How do you grip a protein surface crowded with arginine and lysine? Their charged tips invite salt bridges, while their long hydrocarbon stems offer something to pack against. That is the problem posed by this site on an RloB domain-containing protein from Pleomorphochaeta sp., and our candidate is a 65-residue helical minibinder. All structures and outcomes here are computed, so each verdict on binding is a prediction from a modelled interface, not a measurement.

Target sequence: MKTRKRKNQAPRKTMLIVGANEKEALFFSQVRKDARYSNLSVEWAGGESNLEKLISIASRKRSSGKFNEVWLVFSFVDLGVDVETVKELIPIATKKKVNLCWSNPGINLWYLFHFRGANGLITDSDSIDNAIKKEIPDYKNTAKYLRTEGLDFYQRICVKDNDANRNARAYNEAVENVLGLPAINYIELHLAIIENCGAANFTQNQRTIGM

Starting binder: VEGLERFAYREAAAAVRRGDKQALNQLARSMDELGEDSDGERQLRLYALVRRLFDIIDEFNARNR

The two are predicted to dock like this:
């Protein structure tokens, strides 16, 4: 018998990530590829910017693709939403079996947390990008970058995923009372991926790519 | 392993022609499971095949969004 626990257990759940913005989908496609998460699928929503419509799109994609779970990844700045709007839509997303994965202001905050934390509220997305460029000079917060110079972007930062989780948790604690929600809940998506796709596959890929 | 690679590329091409996203995802999962049950060079080749199947899936999704 193989010693890999995941292969000798009940069939693993399949999961879908729907990125509201193409750059979010491209980033998680890199995550899927580099970590070899075969039970994970990643799609872009196709350019819709209304959060309630995006929830409906994610719900339909889950059903038509017969996935056990779906996560809608979105950025506050990209959709122009505020905390009140997201709070109103959480129950609707739950009813439609859509898990929400947000970043406020945007996914570049998640990237930044791979390199450093933050003790005060960050509202300026350009300042985040400038800080990332100090570590990755060619970096741009665009889908084009992730398709071209940044094809290996996740490979370059994945060794720091644990640092990013710690920094995101600390930031949420520092700002949640002011914002009214956690600024970023990517940790929850990361835990769901491990549960559905297994640590054994991730450990093999981490050793291959230096994690 | 060479026979599995040819089979996988044939099945992927057919699924793309049919527009069958579920078949593409299932194919990648099947090859990954075979790689997990293998070792040595066979495992490395199957994992490389899985990564190429992910590229095919990403291209398909970009064209059919």
């Amino acid at each position: 018998m193989k010693t890999r626990k995941r292969k000798n257990q009940a069939p693993r759940k399949t999961m879908l990530i729907v990125g509201a913005n193409e750059k979010e989908a491209l980033f998680f496609s890199q995550v899927r590829k580099d970590a070899r998460y075969s039970n994970l699928s990643v799609e872009w929503a196709g350019g819709e910017s209304n959060l309630e419509k995006l929830i409906s799109i994610a719900s339909r994609k889950r059903s038509s693709g017969k996935f056990n779970e779906v996560w809608l990844v979105f950025s506050f700045v990209d959709l122009g939403v505020d905390v009140e709007t997201v709070k109103e839509l959480i129950p609707i997303a739950t009813k439609k079996k859509v898990n929400l994965c947000w970043s406020n202001p945007g996914i570049n905050l998640w990237y930044l947390f791979h390199f450093r934390g933050a003790n005060g509220l960050i509202t300026d997305s350009d300042s985040i990008d400038n800080a990332i460029k100090k570590e990755i000079p060619d970096y741009k917060n665009t889908a084009k970058y992730l398709r071209t110079e940044g094809l290996d972007f996740y490979q370059r930062i994945c060794v720091k995923d644990n640092d990013a989780n710690r920094n995101a948790r600390a930031y949420n604690e520092a700002v949640e009372n002011v914002l009214g929600l956690p600024a970023i809940n990517y940790i929850e998506l990361h835990l769901a991926i491990i549960e559905n796709c297994g640590a054994a596959n991730f450990t093999q890929n981490q050793r291959t790519i230096g994690m | 392993v060479e026979g599995l690679e040819r089979f996988a590329y044939r099945e992927a091409a057919a699924a793309v022609r049919r527009g069958d996203k579920q078949a593409l995802n299932q194919l990648a999962r099947s090859m990954d499971e075979l790689g997990e049950d293998s070792d040595g060079e066979r495992q490395l080749r199957l994992y490389a095949l899985v990564r190429r199947l992910f590229d095919i899936i990403d291209e398909f999704n970009a064209r059919n969004r």

Each round changes the reference, the best design so far. Residues belong to the binder unless marked as the target's.

Round 1. What does p.Tyr47Phe do to binding?

Prediction: It strengthens binding greatly. On helix 3, Tyr47 hydrogen-bonds to target Arg36 and packs against both it and target Gln204. Phenylalanine keeps only the Arg36 packing, while Arg51 gains a hydrogen bond to the backbone of target Asp34. The ring seems to matter more than its hydroxyl. This becomes the reference.

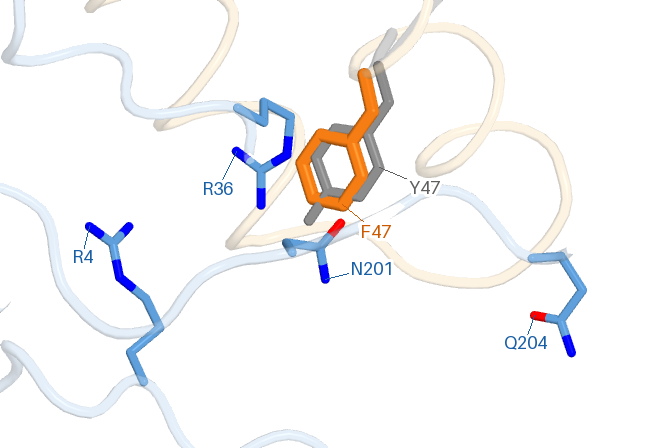
p.Tyr47Phe near target Arg36 and Gln204, with the old side chain gray, the new one orange and target residues blue. Here and below, any dashes link polar atoms that lie close in one sampled model; only those that persist from model to model count as bonds in the text.

Round 2. Do p.Glu36Tyr, p.Phe47Tyr and p.Phe54Tyr improve complementarity with the target?

Prediction: No, binding worsens sharply. In the reference, Glu36 on helix 2 pairs with target Arg6, and both phenylalanines lean on target Arg36. The variant has no reliable placement. Losing a charge and restoring the less favored Tyr47 are both plausible costs.

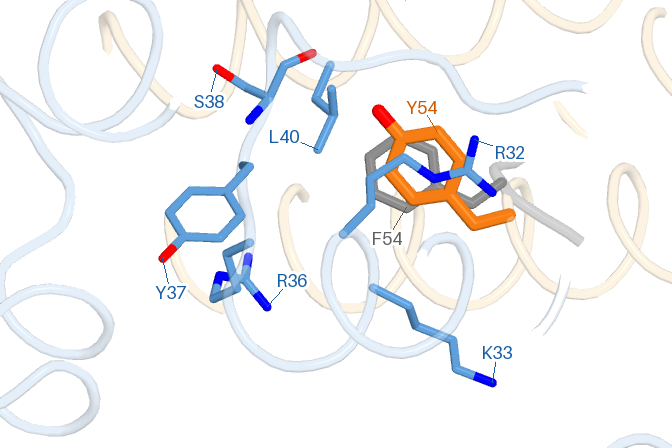
p.Phe54Tyr among target Arg32, Lys33, Arg36 and Ser38.

Round 3. Is the variant with p.Asp32Tyr, p.Gln43Tyr and p.Phe47Tyr worth pursuing?

Prediction: No, it binds far worse, and its position on the target is uncertain. Gln43 has no lasting contact to lose, but Asp32 on helix 2 bridges to target Arg36 and hydrogen-bonds to target Ser38. Tyrosine cannot replace that charge, although the blame may be shared.

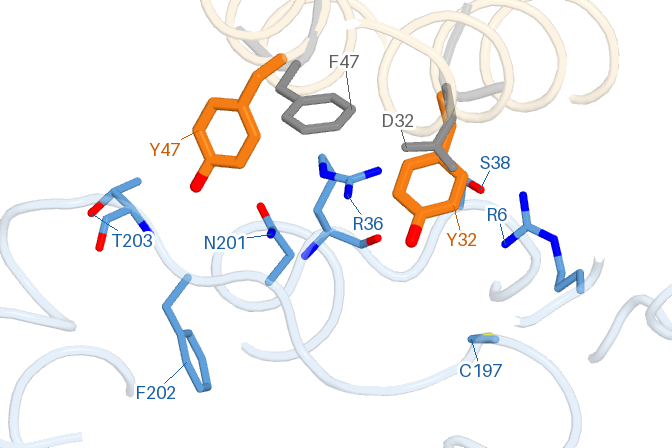
p.Phe47Tyr and p.Asp32Tyr, overlaid on the earlier pose, near target Arg36 and Ser38.

Round 4. What do p.Leu44Glu and p.Arg51Tyr do to binding?

Prediction: They weaken it greatly. Position 44 on helix 3 makes no steady contact as either residue. Further along, Arg51 hydrogen-bonds to the backbone of target Lys33, Asp34 and Asn201. Tyrosine retains the packing on target Lys33 and Arg36 but loses those bonds, which may outweigh removing a positive charge beside Arg36.

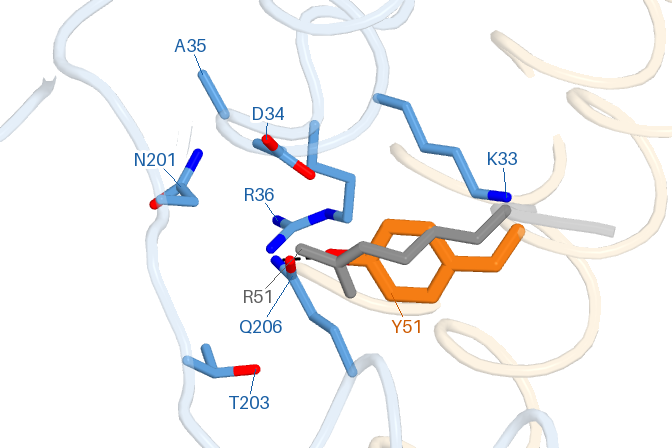
p.Arg51Tyr near target Lys33, Asp34, Arg36 and Asn201.

Round 5. Do p.Arg29Val, p.Glu36Ala and p.Gln43Arg make a better fit?

Prediction: No, binding is much worse, with no dependable pose. Arg29 on helix 2 normally rests against target Thr14, Ser38 and Asn39. Valine has less reach, alanine removes the salt bridge from Glu36, and Arg43 adds positive charge near a positive surface. Any of these could contribute.

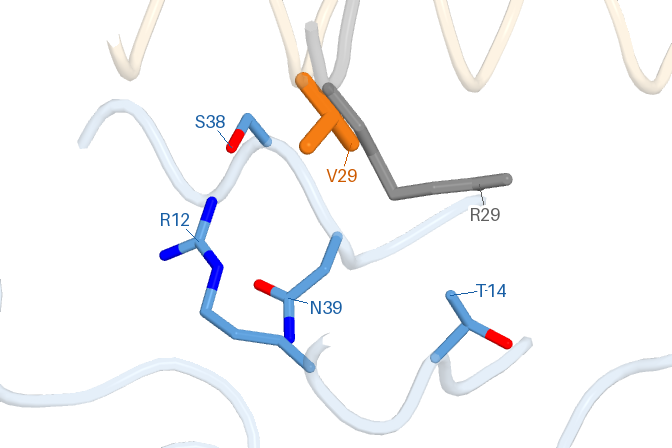
p.Arg29Val near target Thr14, Ser38 and Asn39.

Round 6. Is the variant with p.Gln22Phe and p.Arg29Ile worth pursuing?

Prediction: Yes, it binds better. On helix 2, Gln22 only grazes target Gly65 and Lys66, whereas phenylalanine packs against the lysine. Ile29 lets go of target Thr14 but keeps target Ser38 and Asn39 while shedding a positive charge. Asn61 and Arg65 also pick up packing contacts. Either change could drive the gain, and both enter the reference.

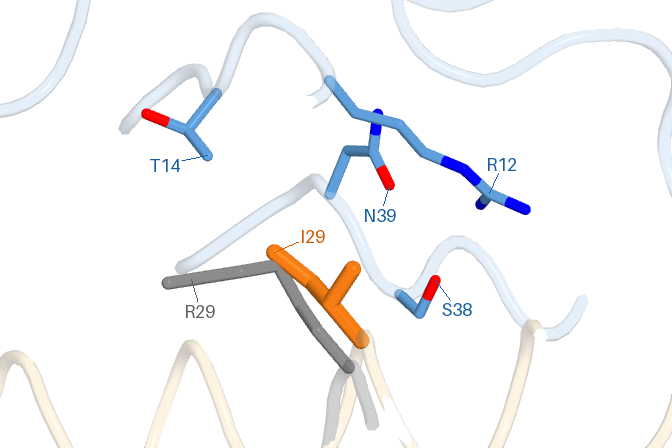
p.Arg29Ile near target Thr14, Ser38 and Asn39.

Round 7. What does p.Leu44Glu do on its own?

Prediction: It weakens binding. Neither side chain touches the target consistently, so the contacts do not explain the loss.

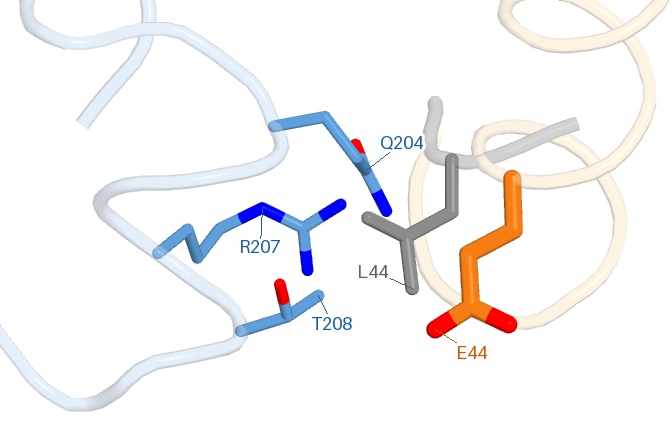
p.Leu44Glu near target Gln204, Arg207 and Thr208.

Round 8. Does p.Asp32Leu improve complementarity?

Prediction: No, binding worsens sharply, and no convincing complex emerges. In this reference, Asp32 forms salt bridges with target Arg12 and Arg36 and hydrogen-bonds to target Ser38. Leucine is similar in size, but its side chain can do neither job. This isolated change points to a need for the carboxylate.

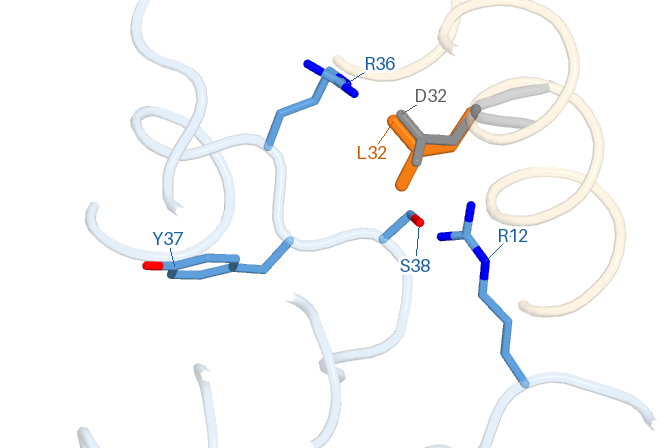
p.Asp32Leu, overlaid on the earlier pose, near target Arg12, Arg36 and Ser38.

Round 9. Is the variant with p.Phe22Met, p.Glu36Pro and p.Phe54Met worth pursuing?

Prediction: No, it binds far worse. Met22 keeps target Lys66 and adds target Pro11. Met54, on helix 3, touches the same target residues as the ring did: Arg32, Lys33, Arg36 and Ser38. Pro36, however, gives up salt bridges to target Arg12 and Arg36 and may distort its helix, while Arg51 loses backbone hydrogen bonds. Those losses could outweigh the preserved packing.

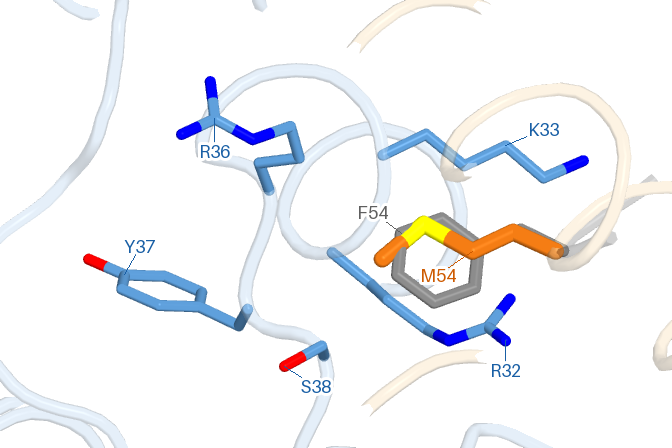
p.Phe54Met among target Arg32, Lys33, Arg36 and Ser38.

Round 10. What do p.Asp55Asn and p.Asn61Gly do to binding?

Prediction: They weaken it substantially. On helix 3, the salt bridge from Asp55 to target Lys33 becomes a hydrogen bond, and glycine abandons Asn61's packing on target Glu43. Asp58 picks up the lysine, but Arg51 loses its packing. Glycine's flexibility may also loosen the helix end.

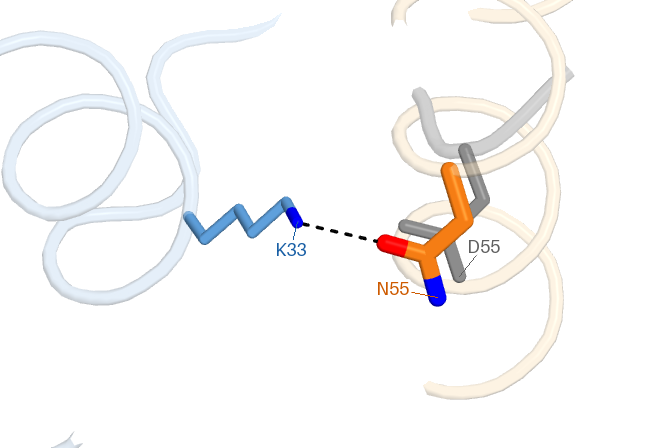
p.Asp55Asn beside target Lys33.

Round 11. Do p.Glu33Leu and p.Asp58Glu improve the fit?

Prediction: No, binding falls steeply, and the binder cannot be placed with confidence. Glu33 on helix 2 pairs with target Arg12, and Asp58 on helix 3 with target Arg32. One change erases a charge and the other extends its reach, so either pairing may suffer.

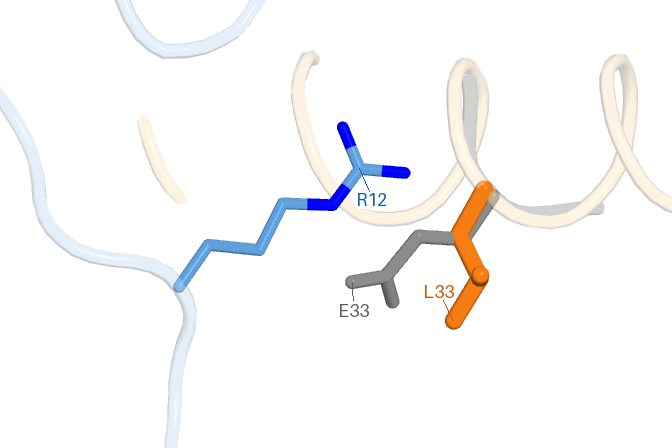
p.Glu33Leu, overlaid on the earlier pose, beside target Arg12.

Round 12. Is the variant with p.Ile29Leu, p.Phe47Arg and p.Asn61His worth pursuing?

Prediction: No, it binds much worse and has no trustworthy pose. All three original residues provide packing: Ile29 on target Ser38 and Asn39, Phe47 on target Arg36, and Asn61 on target Glu43. Repulsion between the new arginine and Arg36 is a likely suspect, though it is not tested alone.

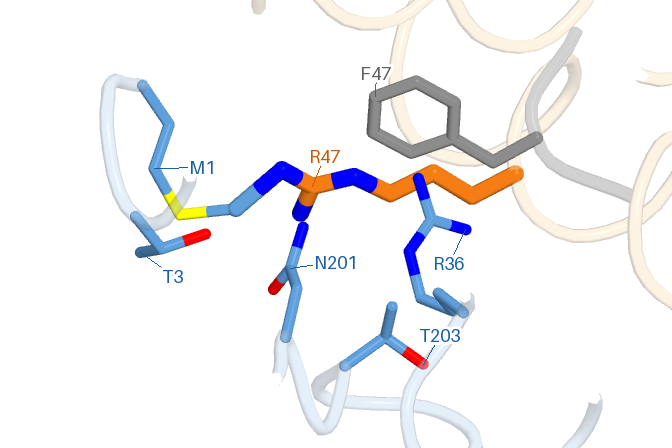
p.Phe47Arg near target Arg36, Asn201 and Thr203.

Round 13. What do p.Phe47Asp, p.Asp58Trp and p.Arg65Val do to binding?

Prediction: They weaken it greatly. Asp47 swaps ring packing for a salt bridge with target Arg36. Trp58 trades the bridge to target Arg32 for packing on target Ala25, Leu26, Ser29 and Val42. At the binder's tail, Val65 keeps target Gly46 but loses target Trp44. The attractive new contacts apparently fail to repay the old ones.

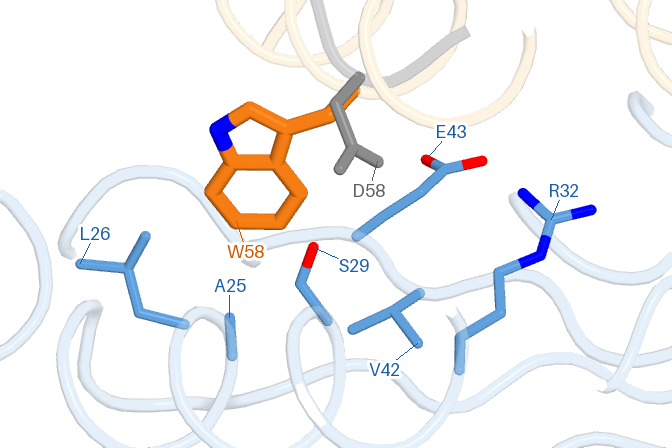
p.Asp58Trp among target Ala25, Leu26, Ser29, Arg32 and Val42.

Round 14. Do p.Arg51Phe and p.Phe54Tyr improve complementarity?

Prediction: No, binding is far worse, and the pose is unresolved. Phenylalanine cannot make Arg51's side-chain hydrogen bonds to the target backbone, and Tyr54 brings a hydroxyl into a closely packed spot. Their separate costs are unknown.

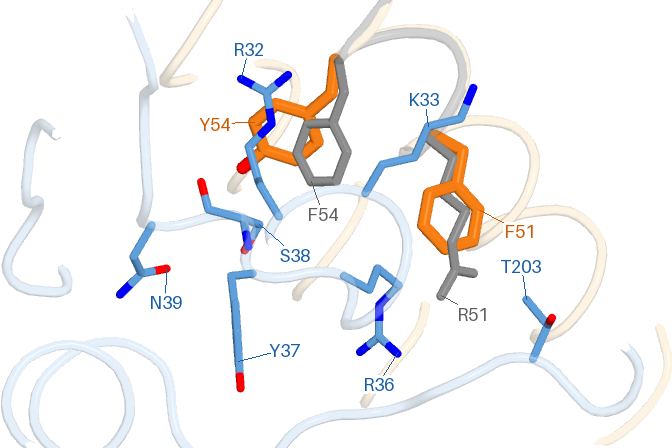
p.Arg51Phe and p.Phe54Tyr, overlaid on the earlier pose, near target Arg32, Lys33, Arg36 and Ser38.

Round 15. Is the variant with p.Phe7Trp, p.Leu44Glu and p.Arg51Tyr worth pursuing?

Prediction: Yes, it binds better. Position 7 on helix 1 makes no steady target contact before or after, and Glu44 just brushes target Thr208. Tyr51 keeps the backbone hydrogen bond to target Lys33 and the packing on Lys33 and Arg36, now also reaching target Thr208 and Ile209. Its other backbone bonds go, as does Asp55's salt bridge.

The broader packing may explain the gain. Yet the same changes at 44 and 51 fare badly in round 4, without Trp7, Phe22 and Ile29, so context appears to matter. All three changes join the reference.

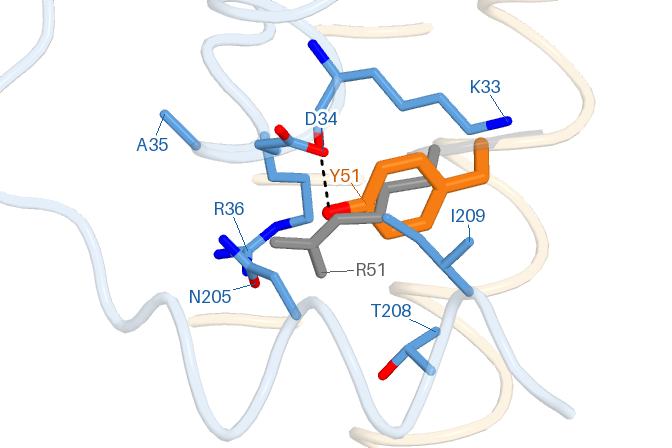
p.Arg51Tyr among target Lys33, Arg36, Thr208 and Ile209.

Round 16. What does p.Ala28Glu do to binding?

Prediction: It weakens binding. Ala28 on helix 2 only skims target Ser38, while glutamate packs against it and forms a salt bridge with target Arg32. But Asn25 loses its hydrogen bond to target Ser41, and Ile29 its contact with Ser38. The larger side chain may unsettle its neighbors.

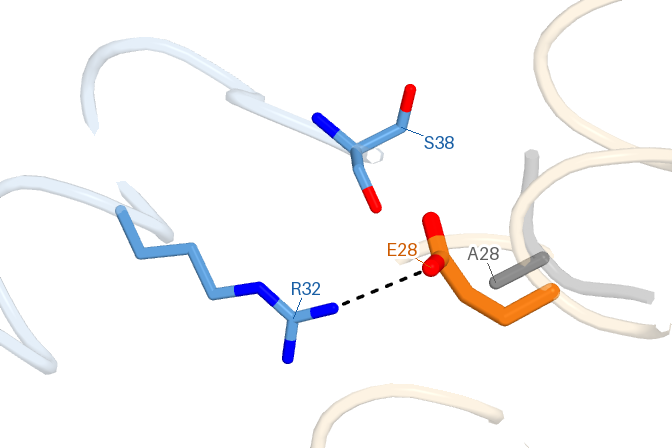
p.Ala28Glu near target Arg32 and Ser38.

The best design overall comes from round 15 and carries p.Phe7Trp, p.Gln22Phe, p.Arg29Ile, p.Leu44Glu, p.Tyr47Phe and p.Arg51Tyr. Its modelled interface is confident, and it is predicted to bind far better than the start.

Final binder: VEGLERWAYREAAAAVRRGDKFALNQLAISMDELGEDSDGERQERLFALVYRLFDIIDEFNARNR

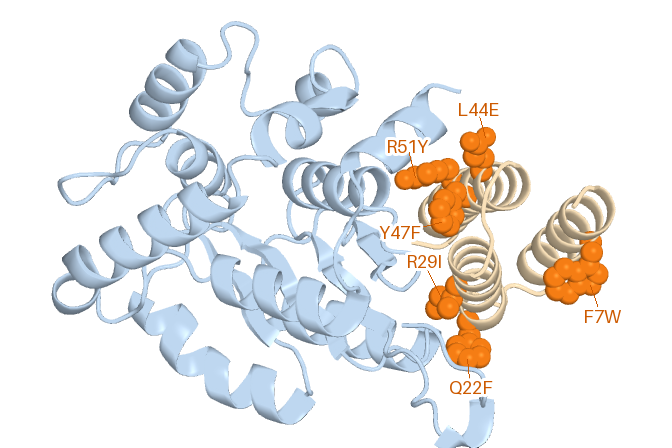
The final complex, with the target pale blue, the binder pale orange and side chains that differ from the start as orange spheres.

So what does this target want? The predictions favor surrounding target Arg36 with both acids and nonpolar surface: Asp32 and Glu36 for its charge, and Phe47, Val50, Tyr51 and Phe54 for packing. Single changes support Asp32 and Phe47 most directly, while Tyr51 is favored only in context. Around this center, the best model uses hydrophobic Phe22 and Ile29 against target Lys66, Ser38 and Asn39, with salt bridges from Lys21 to target Glu43 and Asp58 to target Arg32. Asn25, Asn61 and Arg65 hold the target stretch from Ser41 to Gly46.

The predictions argue against removing the acid at 32, restoring the hydroxyl at 47 or putting glutamate at 28. Less directly, they discourage a charge at 47, replacing Phe54, or stripping the acids at 33, 36 and 58. Even on so positive a surface, an extra salt bridge can come with weaker predicted binding when existing contacts are lost.